# Shaping a nanobody against a bacterial DNA repair protein

The target is a DNA repair protein from Gammaproteobacteria, or possibly one domain of it. The binder is a nanobody of 122 residues.

Target sequence: MESQLTASEVFSNPTTVKQYCQLQISLERDEHFCCLFLNTRHSLISFERLFRGTVDGASVYPRVVVRRCLELNASAVIFTHNHPSGIAEPSRDDATITRRLKDALALIDVRVLDHIVVGTGGTTSMAEQGLL

Starting nanobody: QVQLVESGGGLVQPGGSLRLSCAASGFIDEIASMGWYRQAPGKQRELVARFIAGRPPKYADSVKGRFTISGDNAKNTVYLQMNSLKPEDTAVYYCNAFVLYDDPEIDLPDYWGQGTQVTVSS

Predicted starting complex, target first:
């Protein structure tokens, strides 16, 4: 029985997404870049912590995300990462890497739905800020 | 590093058929996707069809039901079967491959062929 194929989570509500991401990584001491891999119905296939350390072009590798999408047969993704500072404001580097990931995933027909930046007391959706 | 060789273009009457093929060679770790784009004179290049092994193909609306993309992973080759051709399908058809490399110093390259002309004319 594959435990990763549970139907317990459907991420069609932005509030649910933010709360899930906050629960997963808000207390982490280091930066973690994570991906929610979703099927065509936007149900969670897998939540994975893909990279550790500063989120930028030197530490986030789009090829890893592309491969994982193919392996999991994902149709969409949501990115999330935490700021150990506690501040949930997206950086310029966050926007740059998100665009690169979006461009790469378009070549395999995978949609980037959002990127949730997680601080100590709150979250910010990059989609809601027009940063996708 | 990667070469894409298209073949199968040509002149055909409306309602006819052609089969394009594209073979990838060179330094290839993994092909994430392959596909066909086309560019008619005075128009922008557009996606025609995209093949990803193990997934349903994607097609432009203008070719759905008439064109079929398929792949042979063992040969790093994709094919485009074009049926019920119309004058509006006249264009240069370009093969595209999105290749993944393990080496982090290699940017995310996609590769393009030189193109093959398809002309649908009476």
């Amino acid at each position: 029985m594959e435990s990763q194929l549970t139907a317990s989570e459907v991420f069609s509500n932005p509030t649910t997404v933010k709360q899930y991401c906050q629960l997963q990584i808000s207390l982490e001491r280091d930066e973690h870049f994570c991906c929610l891999f979703l099927n065509t119905r936007h149900s969670l296939i897998s939540f994975e912590r893909l990279f550790r350390g500063t989120v930028d072009g030197a530490s986030v590798y789009p090829r890893v995300v592309v491969r994982r999408c193919l392996e999991l047969n994902a149709s969409a993704v949501i990115f999330t990462h935490n700021h150990p500072s506690g501040i949930a404001e997206p950086s310029r580097d966050d926007a740059t890497i998100t665009r690169r990931l979006k461009d790469a995933l378009a070549l395999i027909d995978v949609r980037v739905l959002d990127h949730i930046v997680v601080g100590t007391g709150g979250t910010t959706s990059m989609a809601e800020q027009g940063l996708l | 590093q990667v070469q894409l060789v298209e073949s199968g273009g040509g002149l055909v009457q409306p309602g006819g058929s052609l089969r394009l093929s594209c073979a990838a060679s060179g330094f290839i770790d993994e092909i994430a996707s392959m596909g066909w784009y086309r560019q008619a004179p005075g128009k922008q290049r557009e996606l025609v069809a995209r093949f990803i092994a193990g997934r349903p193909p994607k097609y432009a609306d203008s070719v759905k039901g008439r064109f079929t993309i398929s792949g042979d992973n063992a040969k790093n080759t994709v094919y485009l079967q074009m049926n019920s051709l119309k004058p509006e399908d006249t264009a240069v058809y370009y093969c595209n491959a999105f290749v993944l490399y393990d080496d982090p110093e290699i940017d995310l390259p996609d590769y393009w062929g030189q193109g093959t002309q398809v002309t649908v004319s009476s």

The site lies mainly on two helical stretches of the target, Pro62 to Leu70 and Arg100 to Ile108, along with nearby loop residues such as Tyr61, Asn73 and Asp109. Numbering runs sequentially along each chain, without an antibody scheme. Each trial alters the working design, meaning the best nanobody so far. All structures and outcomes are model predictions, and experiments might show something different.

1. Is Ser33→Asp worth making? Ser33, in the binder's CDR1 loop, hydrogen bonds to the backbone of the target's Leu107. Probably not: binding is predicted to fall sharply. The variant has no reliable placement on the target, and Ser33 stays. Aspartate cannot normally donate a hydrogen bond as serine does, and its charge may be unwelcome so close to the target's backbone.

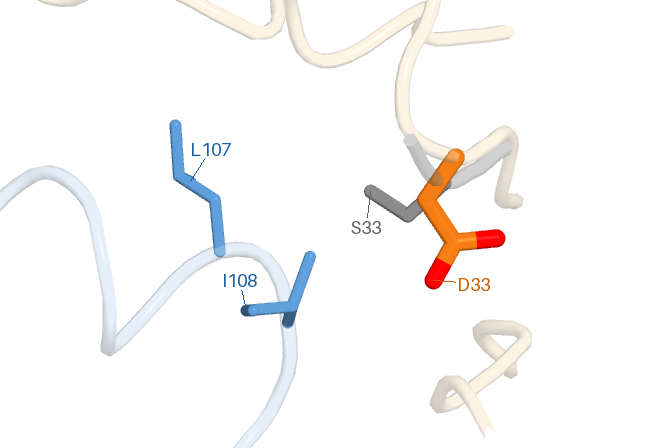
Ser33→Asp overlaid on the earlier design's pose near the target's Leu107 and Ile108, with the old side chain gray, the new one orange and target residues blue. In every panel, a dashed line is a polar contact in that particular model; the description keeps to bonds found in a majority of the models.

2. Would Ala32→Val/Pro104→Glu/Asp110→Leu be a favourable change? Ala32 in CDR1 only brushes the target's Leu70 and Ile108, while in CDR3, Pro104 rests against the target's Tyr61 and Asp110 has no lasting contact. The prediction is favourable, and all three enter the working design. Val32 now presses against the target's Leu70 and Ile108, Leu110 meets its Leu107, and Glu104 just grazes its Arg63. Better coverage of hydrophobic surface is a plausible reason, though no single replacement can take the credit.

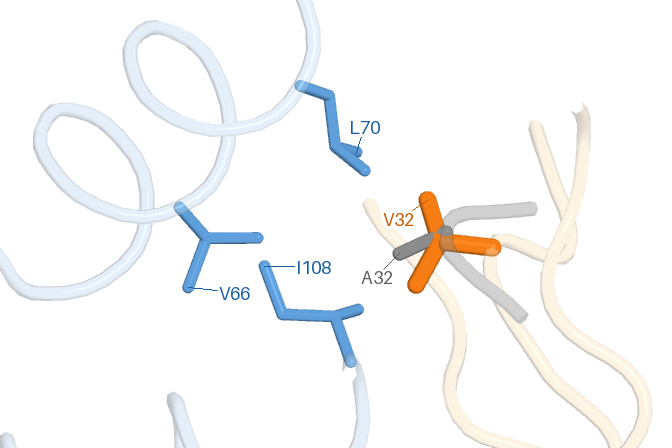
Ala32→Val beside the target's Val66, Leu70 and Ile108.

3. Is the Leu108→Ala variant expected to be a stronger binder? The binder's Leu108, in CDR3, lies against the target's Pro62 and Arg63. Yes, it is predicted to be stronger, and Ala108 is kept. Alanine still touches the target's Arg63 but no longer its Pro62. Losing a contact does not explain a gain, but perhaps the smaller side chain lets the loop settle more comfortably.

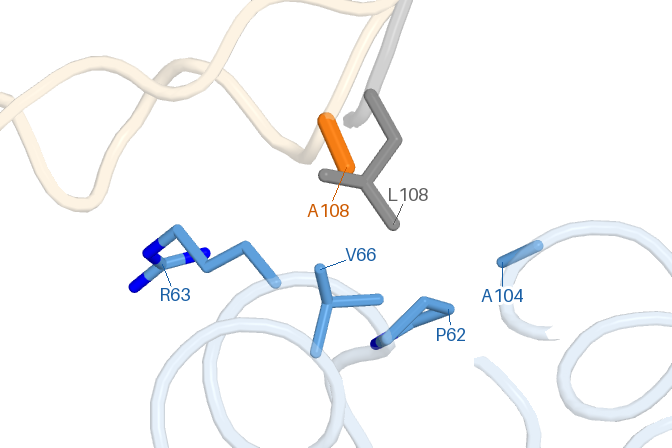
Leu108→Ala with the target's Pro62, Arg63, Val66 and Ala104.

4. Would Ser33→Gly tighten or loosen the modelled grip? This returns to the CDR1 serine that bonds to the backbone of the target's Leu107. The grip is predicted to loosen greatly, so the serine remains. No convincing bound arrangement emerges. Since both removing the side chain and giving it a charge go badly, the small, neutral hydroxyl is probably what this position needs.

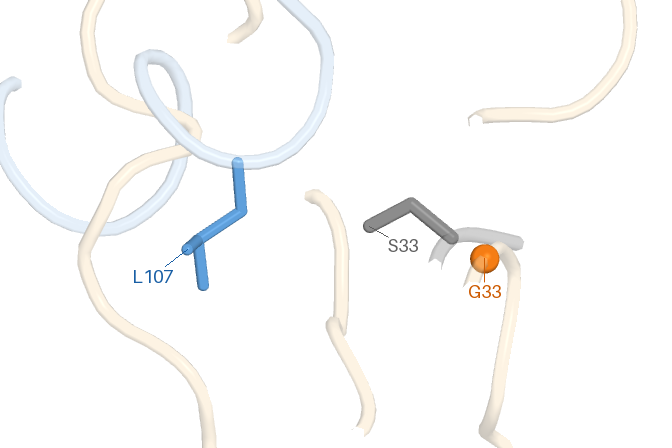
Ser33→Gly overlaid on the earlier design's pose, next to the target's Leu107.

5. Is Pro109→Arg expected to gain or lose affinity? The binder's Pro109 sits in CDR3 and makes no steady contact with the target. It is predicted to gain, and Arg109 joins the working design. The arginine has no steady contact either, but other residues adjust. The binder's Arg50 regains a hydrogen bond to the backbone of the target's Leu107, and settles against the target's Asp109 with a salt bridge. Meanwhile, the binder's Phe98, Glu104 and Asp107 let go of the target's Ile108, Arg63 and Arg100, respectively. The benefit seems indirect, perhaps because removing a rigid proline lets CDR3 sit differently.

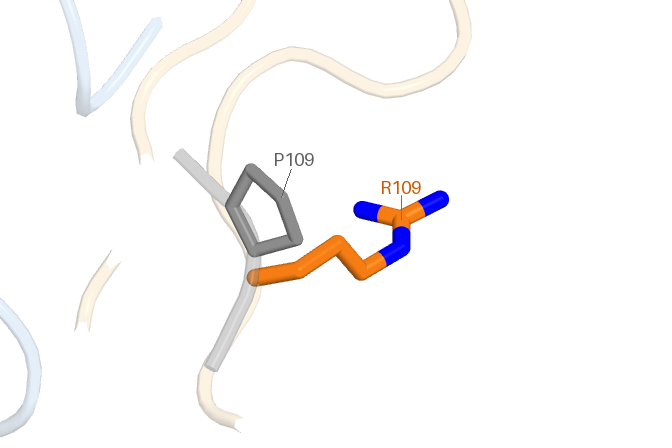
Pro109→Arg, with no target residue near enough to be drawn.

6. Is it worth trying Lys58→Arg? Lys58, in CDR2, lies against the target's Asp109 and forms a salt bridge with it. Not for binding: little change is expected, and the working design keeps lysine. Arginine preserves both interactions, while the binder's Arg55 loses a hydrogen bond to the target's Asn73. Either positive side chain appears to serve here.

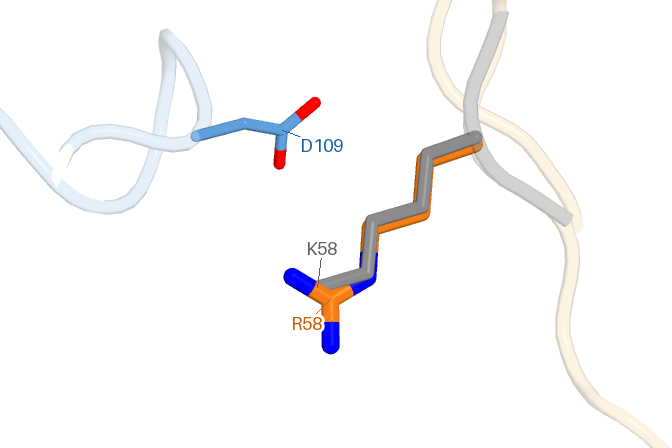
Lys58→Arg beside the target's Asp109.

7. Could Lys58→Leu be favourable? It takes the charge off the same CDR2 partner of the target's Asp109. The predicted effect is neutral, and Lys58 stays. Leucine still touches that aspartate but cannot form a salt bridge, and the binder's Arg50 also loses its contacts with it and its bond to the backbone of the target's Leu107. New packing may compensate, as the binder's Val32 reaches the target's Ile108 and Ile52 reaches its Asp109. A charge at position 58 looks optional.

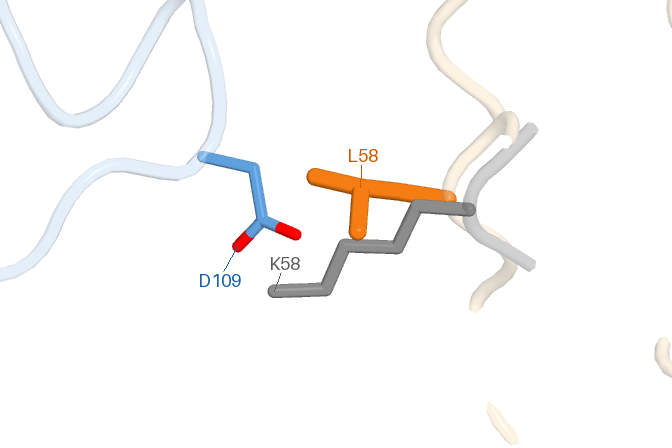
Lys58→Leu beside the target's Asp109.

8. Is Arg50→Gly/Ile52→His/Phe98→Tyr predicted to make a stronger binder? In CDR2, Arg50 bonds to the backbone of the target's Ala106 and Leu107 and pairs with its Asp109, while Ile52 lies against its Ile108. Phe98 in CDR3 covers the target's Val66, Ala104 and Leu107. No, the variant is predicted to be far weaker, and it is set aside. It has no dependable pose. Removing the arginine and adding polar groups at two hydrophobic contacts could each be costly, but their effects cannot be separated.

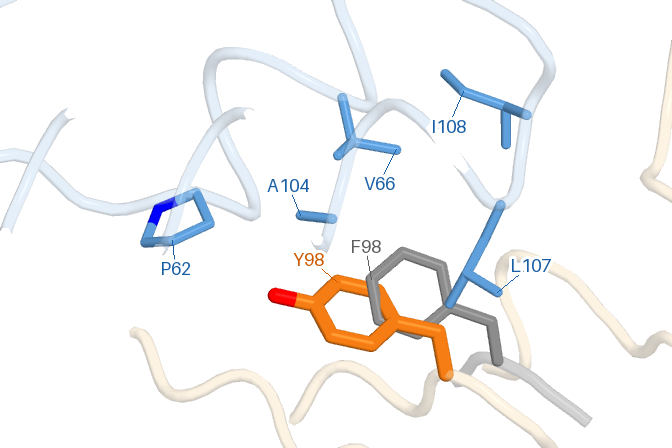
Phe98→Tyr among the target's Pro62, Val66, Ala104, Leu107 and Ile108.

9. Will Val32→Trp tighten the modelled hold or loosen it? Val32, in CDR1, currently rests on the target's Leu70. The hold is predicted to loosen drastically, so valine is retained. The variant cannot be placed with confidence. Tryptophan is hydrophobic, like the surface it faces, but its double ring is probably too large for the space.

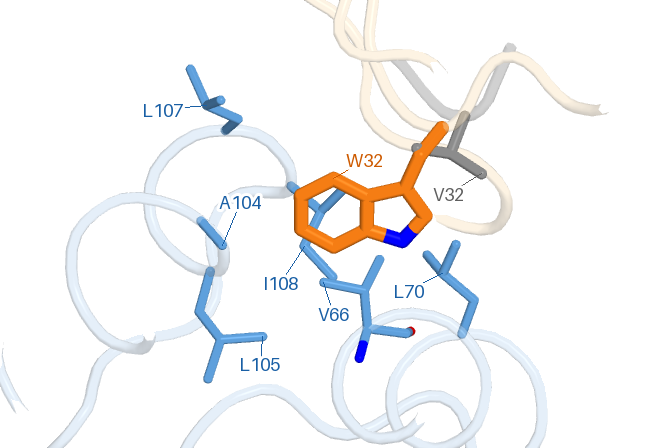
Val32→Trp overlaid on the earlier design's pose, near the target's Val66, Leu70, Leu107 and Ile108.

10. Would Asp107→Trp raise or lower the computed affinity? The binder's Asp107, in CDR3, now lies against the target's Tyr61 and Arg63, making both a salt bridge and a hydrogen bond to the arginine's backbone. A large loss is predicted, and Asp107 stays. No trustworthy pose is found. Tryptophan can reproduce neither of the carboxylate's polar interactions, and its bulk may also crowd the start of the target's helix.

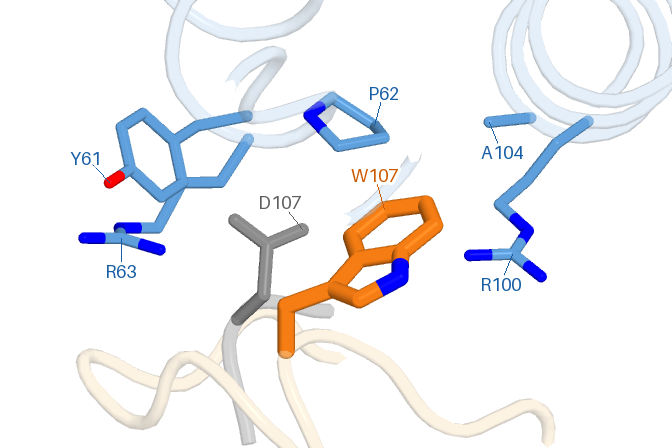
Asp107→Trp near the target's Tyr61, Pro62, Arg63, Arg100 and Ala104.

11. What about Asp107→Gln, is that worthwhile? It puts a neutral, polar side chain in place of the aspartate that holds the target's Arg63 by both charge and backbone. Probably not, as binding is predicted to fall, and the aspartate is kept. Glutamine still touches the target's Tyr61 and Arg63 and hydrogen bonds to the arginine, but the salt bridge and backbone bond are gone. The binder's Glu104 also loses the target's Tyr61, and Arg55 its Leu70, despite some new packing by Val32 and Ile52. The milder loss than with tryptophan suggests that a polar group can only partly stand in for a short, charged one.

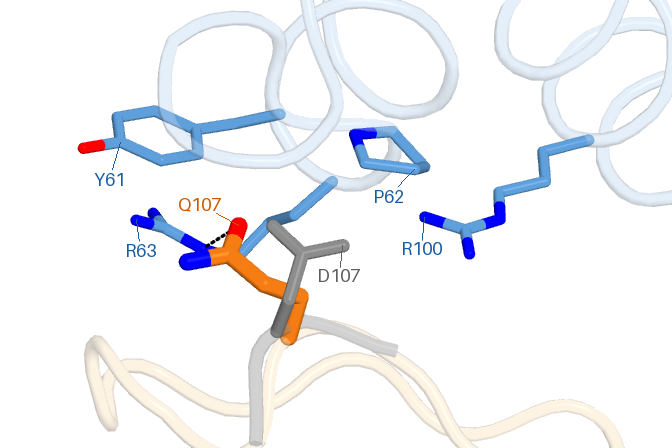
Asp107→Gln with the target's Tyr61, Pro62, Arg63 and Arg100.

12. Is Glu104→Pro, a return to the starting residue, favourable? By now the binder's Glu104, in CDR3, both touches and hydrogen bonds to the target's Tyr61. It is predicted to be neither helpful nor harmful, and Glu104 remains. Proline keeps the packing without the hydrogen bond, and the binder's Lys58 loses its salt bridge. This hints that the gain in trial 2 owes more to the other two replacements, although the design has changed since.

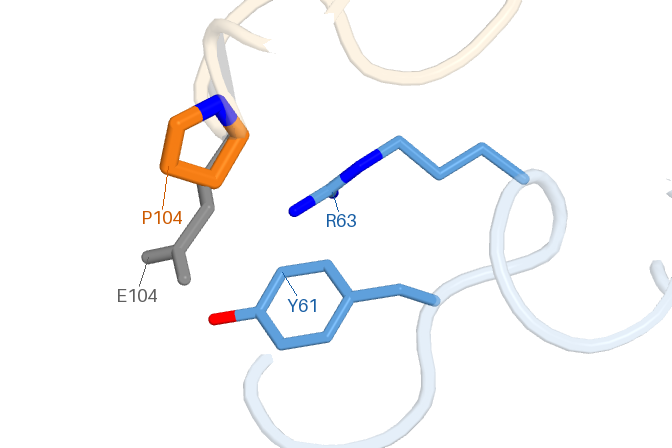
Glu104→Pro near the target's Tyr61 and Arg63.

13. Is the Phe98→Ile/Leu100→Asn/Asp107→Glu variant predicted to bind more strongly? All three are in CDR3: Phe98 covers the target's Val66, Ala104 and Leu107, Leu100 lies along its Arg63, Val66 and Arg67, and Asp107 holds its Tyr61 and Arg63. No, predicted binding is much weaker, and none is adopted. The variant lacks a credible pose. It gives up an aromatic ring, makes a hydrophobic contact polar and lengthens the acidic side chain, and any of these could be responsible.

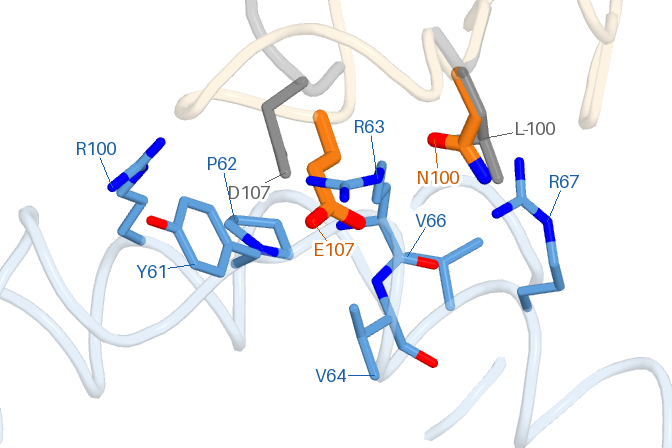
Asp107→Glu and Leu100→Asn overlaid on the earlier design's pose, near target residues including Tyr61, Arg63, Val66 and Arg67.

14. Would Leu110→Met make the modelled grip tighter or looser? The binder's Leu110, in CDR3, sits against the target's Leu107. Looser, according to the prediction, so leucine stays. Methionine touches the same residue, and the contacts do not account for the difference. Its more flexible, unbranched chain may fit less snugly.

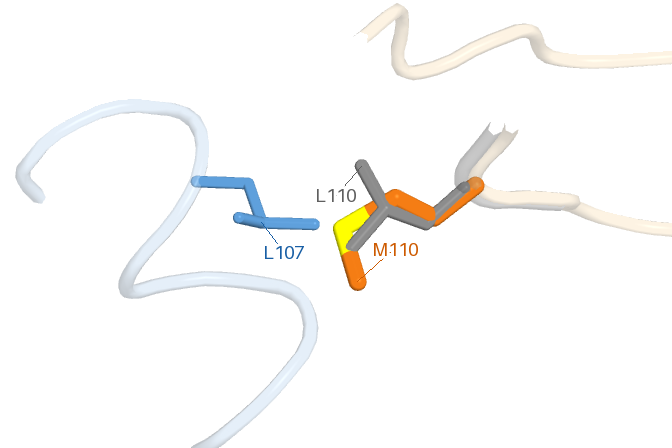
Leu110→Met against the target's Leu107.

15. Is Arg55→Phe expected to gain affinity or lose it? Arg55, in CDR2, lies on the target's Leu70 and hydrogen bonds to its Asn73 and the backbone of its Ala74. It is predicted to lose a great deal, and Arg55 is retained. The nanobody shifts, leaving phenylalanine against the target's Glu71. In CDR1, Glu30 loses its salt bridge to the target's Arg67, Val32 its packing and Ser33 its backbone bond. New contacts from the binder's Arg50, Phe98 and Asp107 do not make up for this. The arginine's hydrogen bonds, which phenylalanine cannot make, probably help fix the whole binder's orientation.

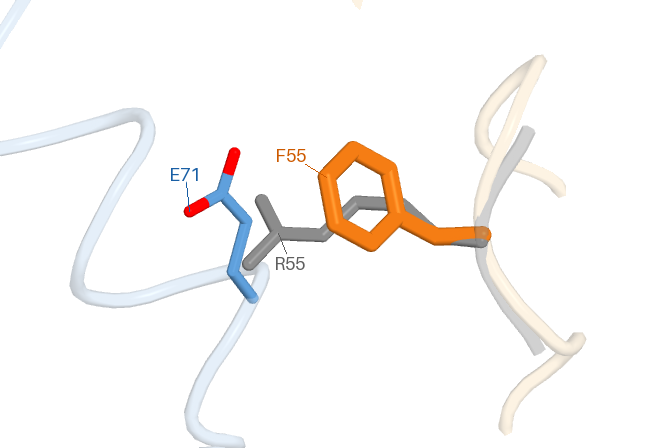
Arg55→Phe near the target's Glu71, with the old binder overlaid on the new pose.

16. Would Arg50→Tyr/Phe98→Leu/Glu104→Tyr be worth it? Arg50 in CDR2 engages the target's Ala106, Leu107 and Asp109. In CDR3, Phe98 spans the target's Val66, Ala104 and Leu107, and Glu104 bonds to its Tyr61. Probably not: a steep drop in binding is predicted, and the working design is unchanged. Tyr50 only skims the target's Leu107 and Asp109, Leu98 reaches just its Leu107, and Tyr104 touches its Tyr61 without a hydrogen bond. The binder's Arg55 and Lys58 lose contacts too. Thinner coverage around the target's Leu107 is a likely cause, though no replacement is isolated.

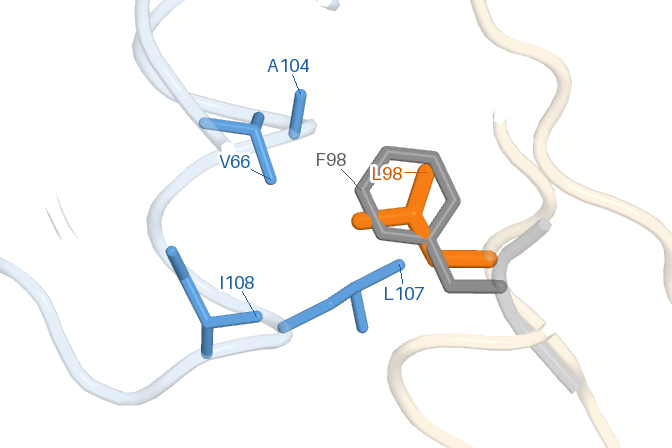
Phe98→Leu with the target's Val66, Ala104, Leu107 and Ile108.

17. Is Val32→Leu/Tyr101→Ile/Asp102→Asn a favourable combination? Val32 in CDR1 rests on the target's Leu70. In CDR3, the backbone of Tyr101 bonds to the target's Arg63, and Asp102 forms a salt bridge with its Arg67. No, it is predicted to be strongly unfavourable and is not carried forward. Leu32 still meets the target's Leu70, but Ile101 and Asn102 make no lasting contact. The binder's Leu100 also leaves the target's Val66 and Arg67, and Glu104 loses its hydrogen bond. This part of CDR3 seems to lose its hold on the helix, though the blame cannot be pinned on one replacement.

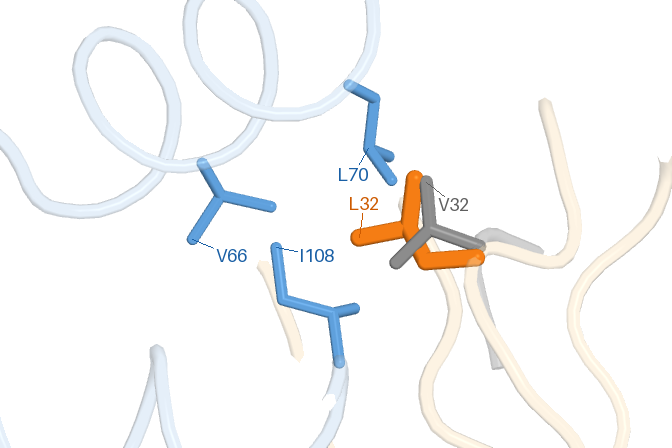
Val32→Leu near the target's Val66, Leu70 and Ile108.

The best design overall is the one reached in trial 5, carrying Ala32→Val/Pro104→Glu/Leu108→Ala/Pro109→Arg/Asp110→Leu. It is predicted to bind far better than the starting nanobody, and its interface is modelled with confidence.

Final nanobody: QVQLVESGGGLVQPGGSLRLSCAASGFIDEIVSMGWYRQAPGKQRELVARFIAGRPPKYADSVKGRFTISGDNAKNTVYLQMNSLKPEDTAVYYCNAFVLYDDEEIDARLYWGQGTQVTVSS

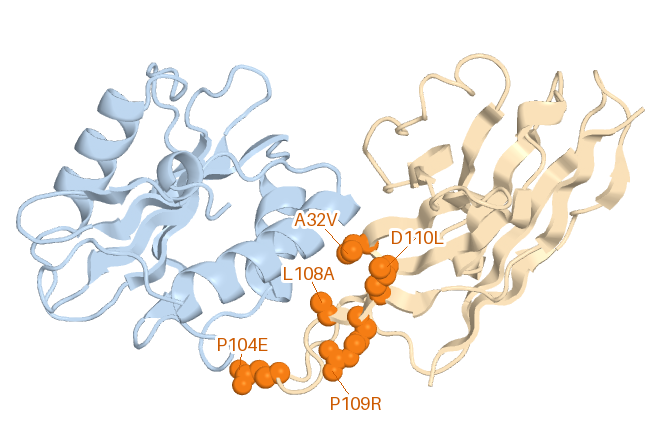
The final complex, with the target pale blue, the binder pale orange and the side chains that differ from the start shown as orange spheres.

For this target, the predictions favor well-fitted hydrophobic side chains over its Val66, Leu70, Leu107 and Ile108. The binder supplies them with Val32, Ile52, Phe98, Leu100 and Leu110. Size and shape appear to matter, since tryptophan at 32 and methionine at 110 both do worse.

Around that patch, the predictions favor specific polar partners. Single replacements support a small hydroxyl at binder position 33, an arginine at 55 for the target's Asn73 and Ala74, and an aspartate at 107 for its Arg63. The binder's Arg50 pairs with the target's Asp109, and Glu30 and Asp102 with its Arg67. These look worth keeping, but Glu30 is untested, and Arg50 and Asp102, like Ile52, Phe98 and Leu100, are changed only in combinations.

Binder positions 58 and 104 tolerate the alternatives tried singly, while the modelled CDR3 prefers alanine to leucine at 108 and arginine to proline at 109. The changes to avoid, on these predictions, are bulky rings at 32 or 107, loss of the charge at 107, and removal of the hydrogen bond donors at 33 and 55.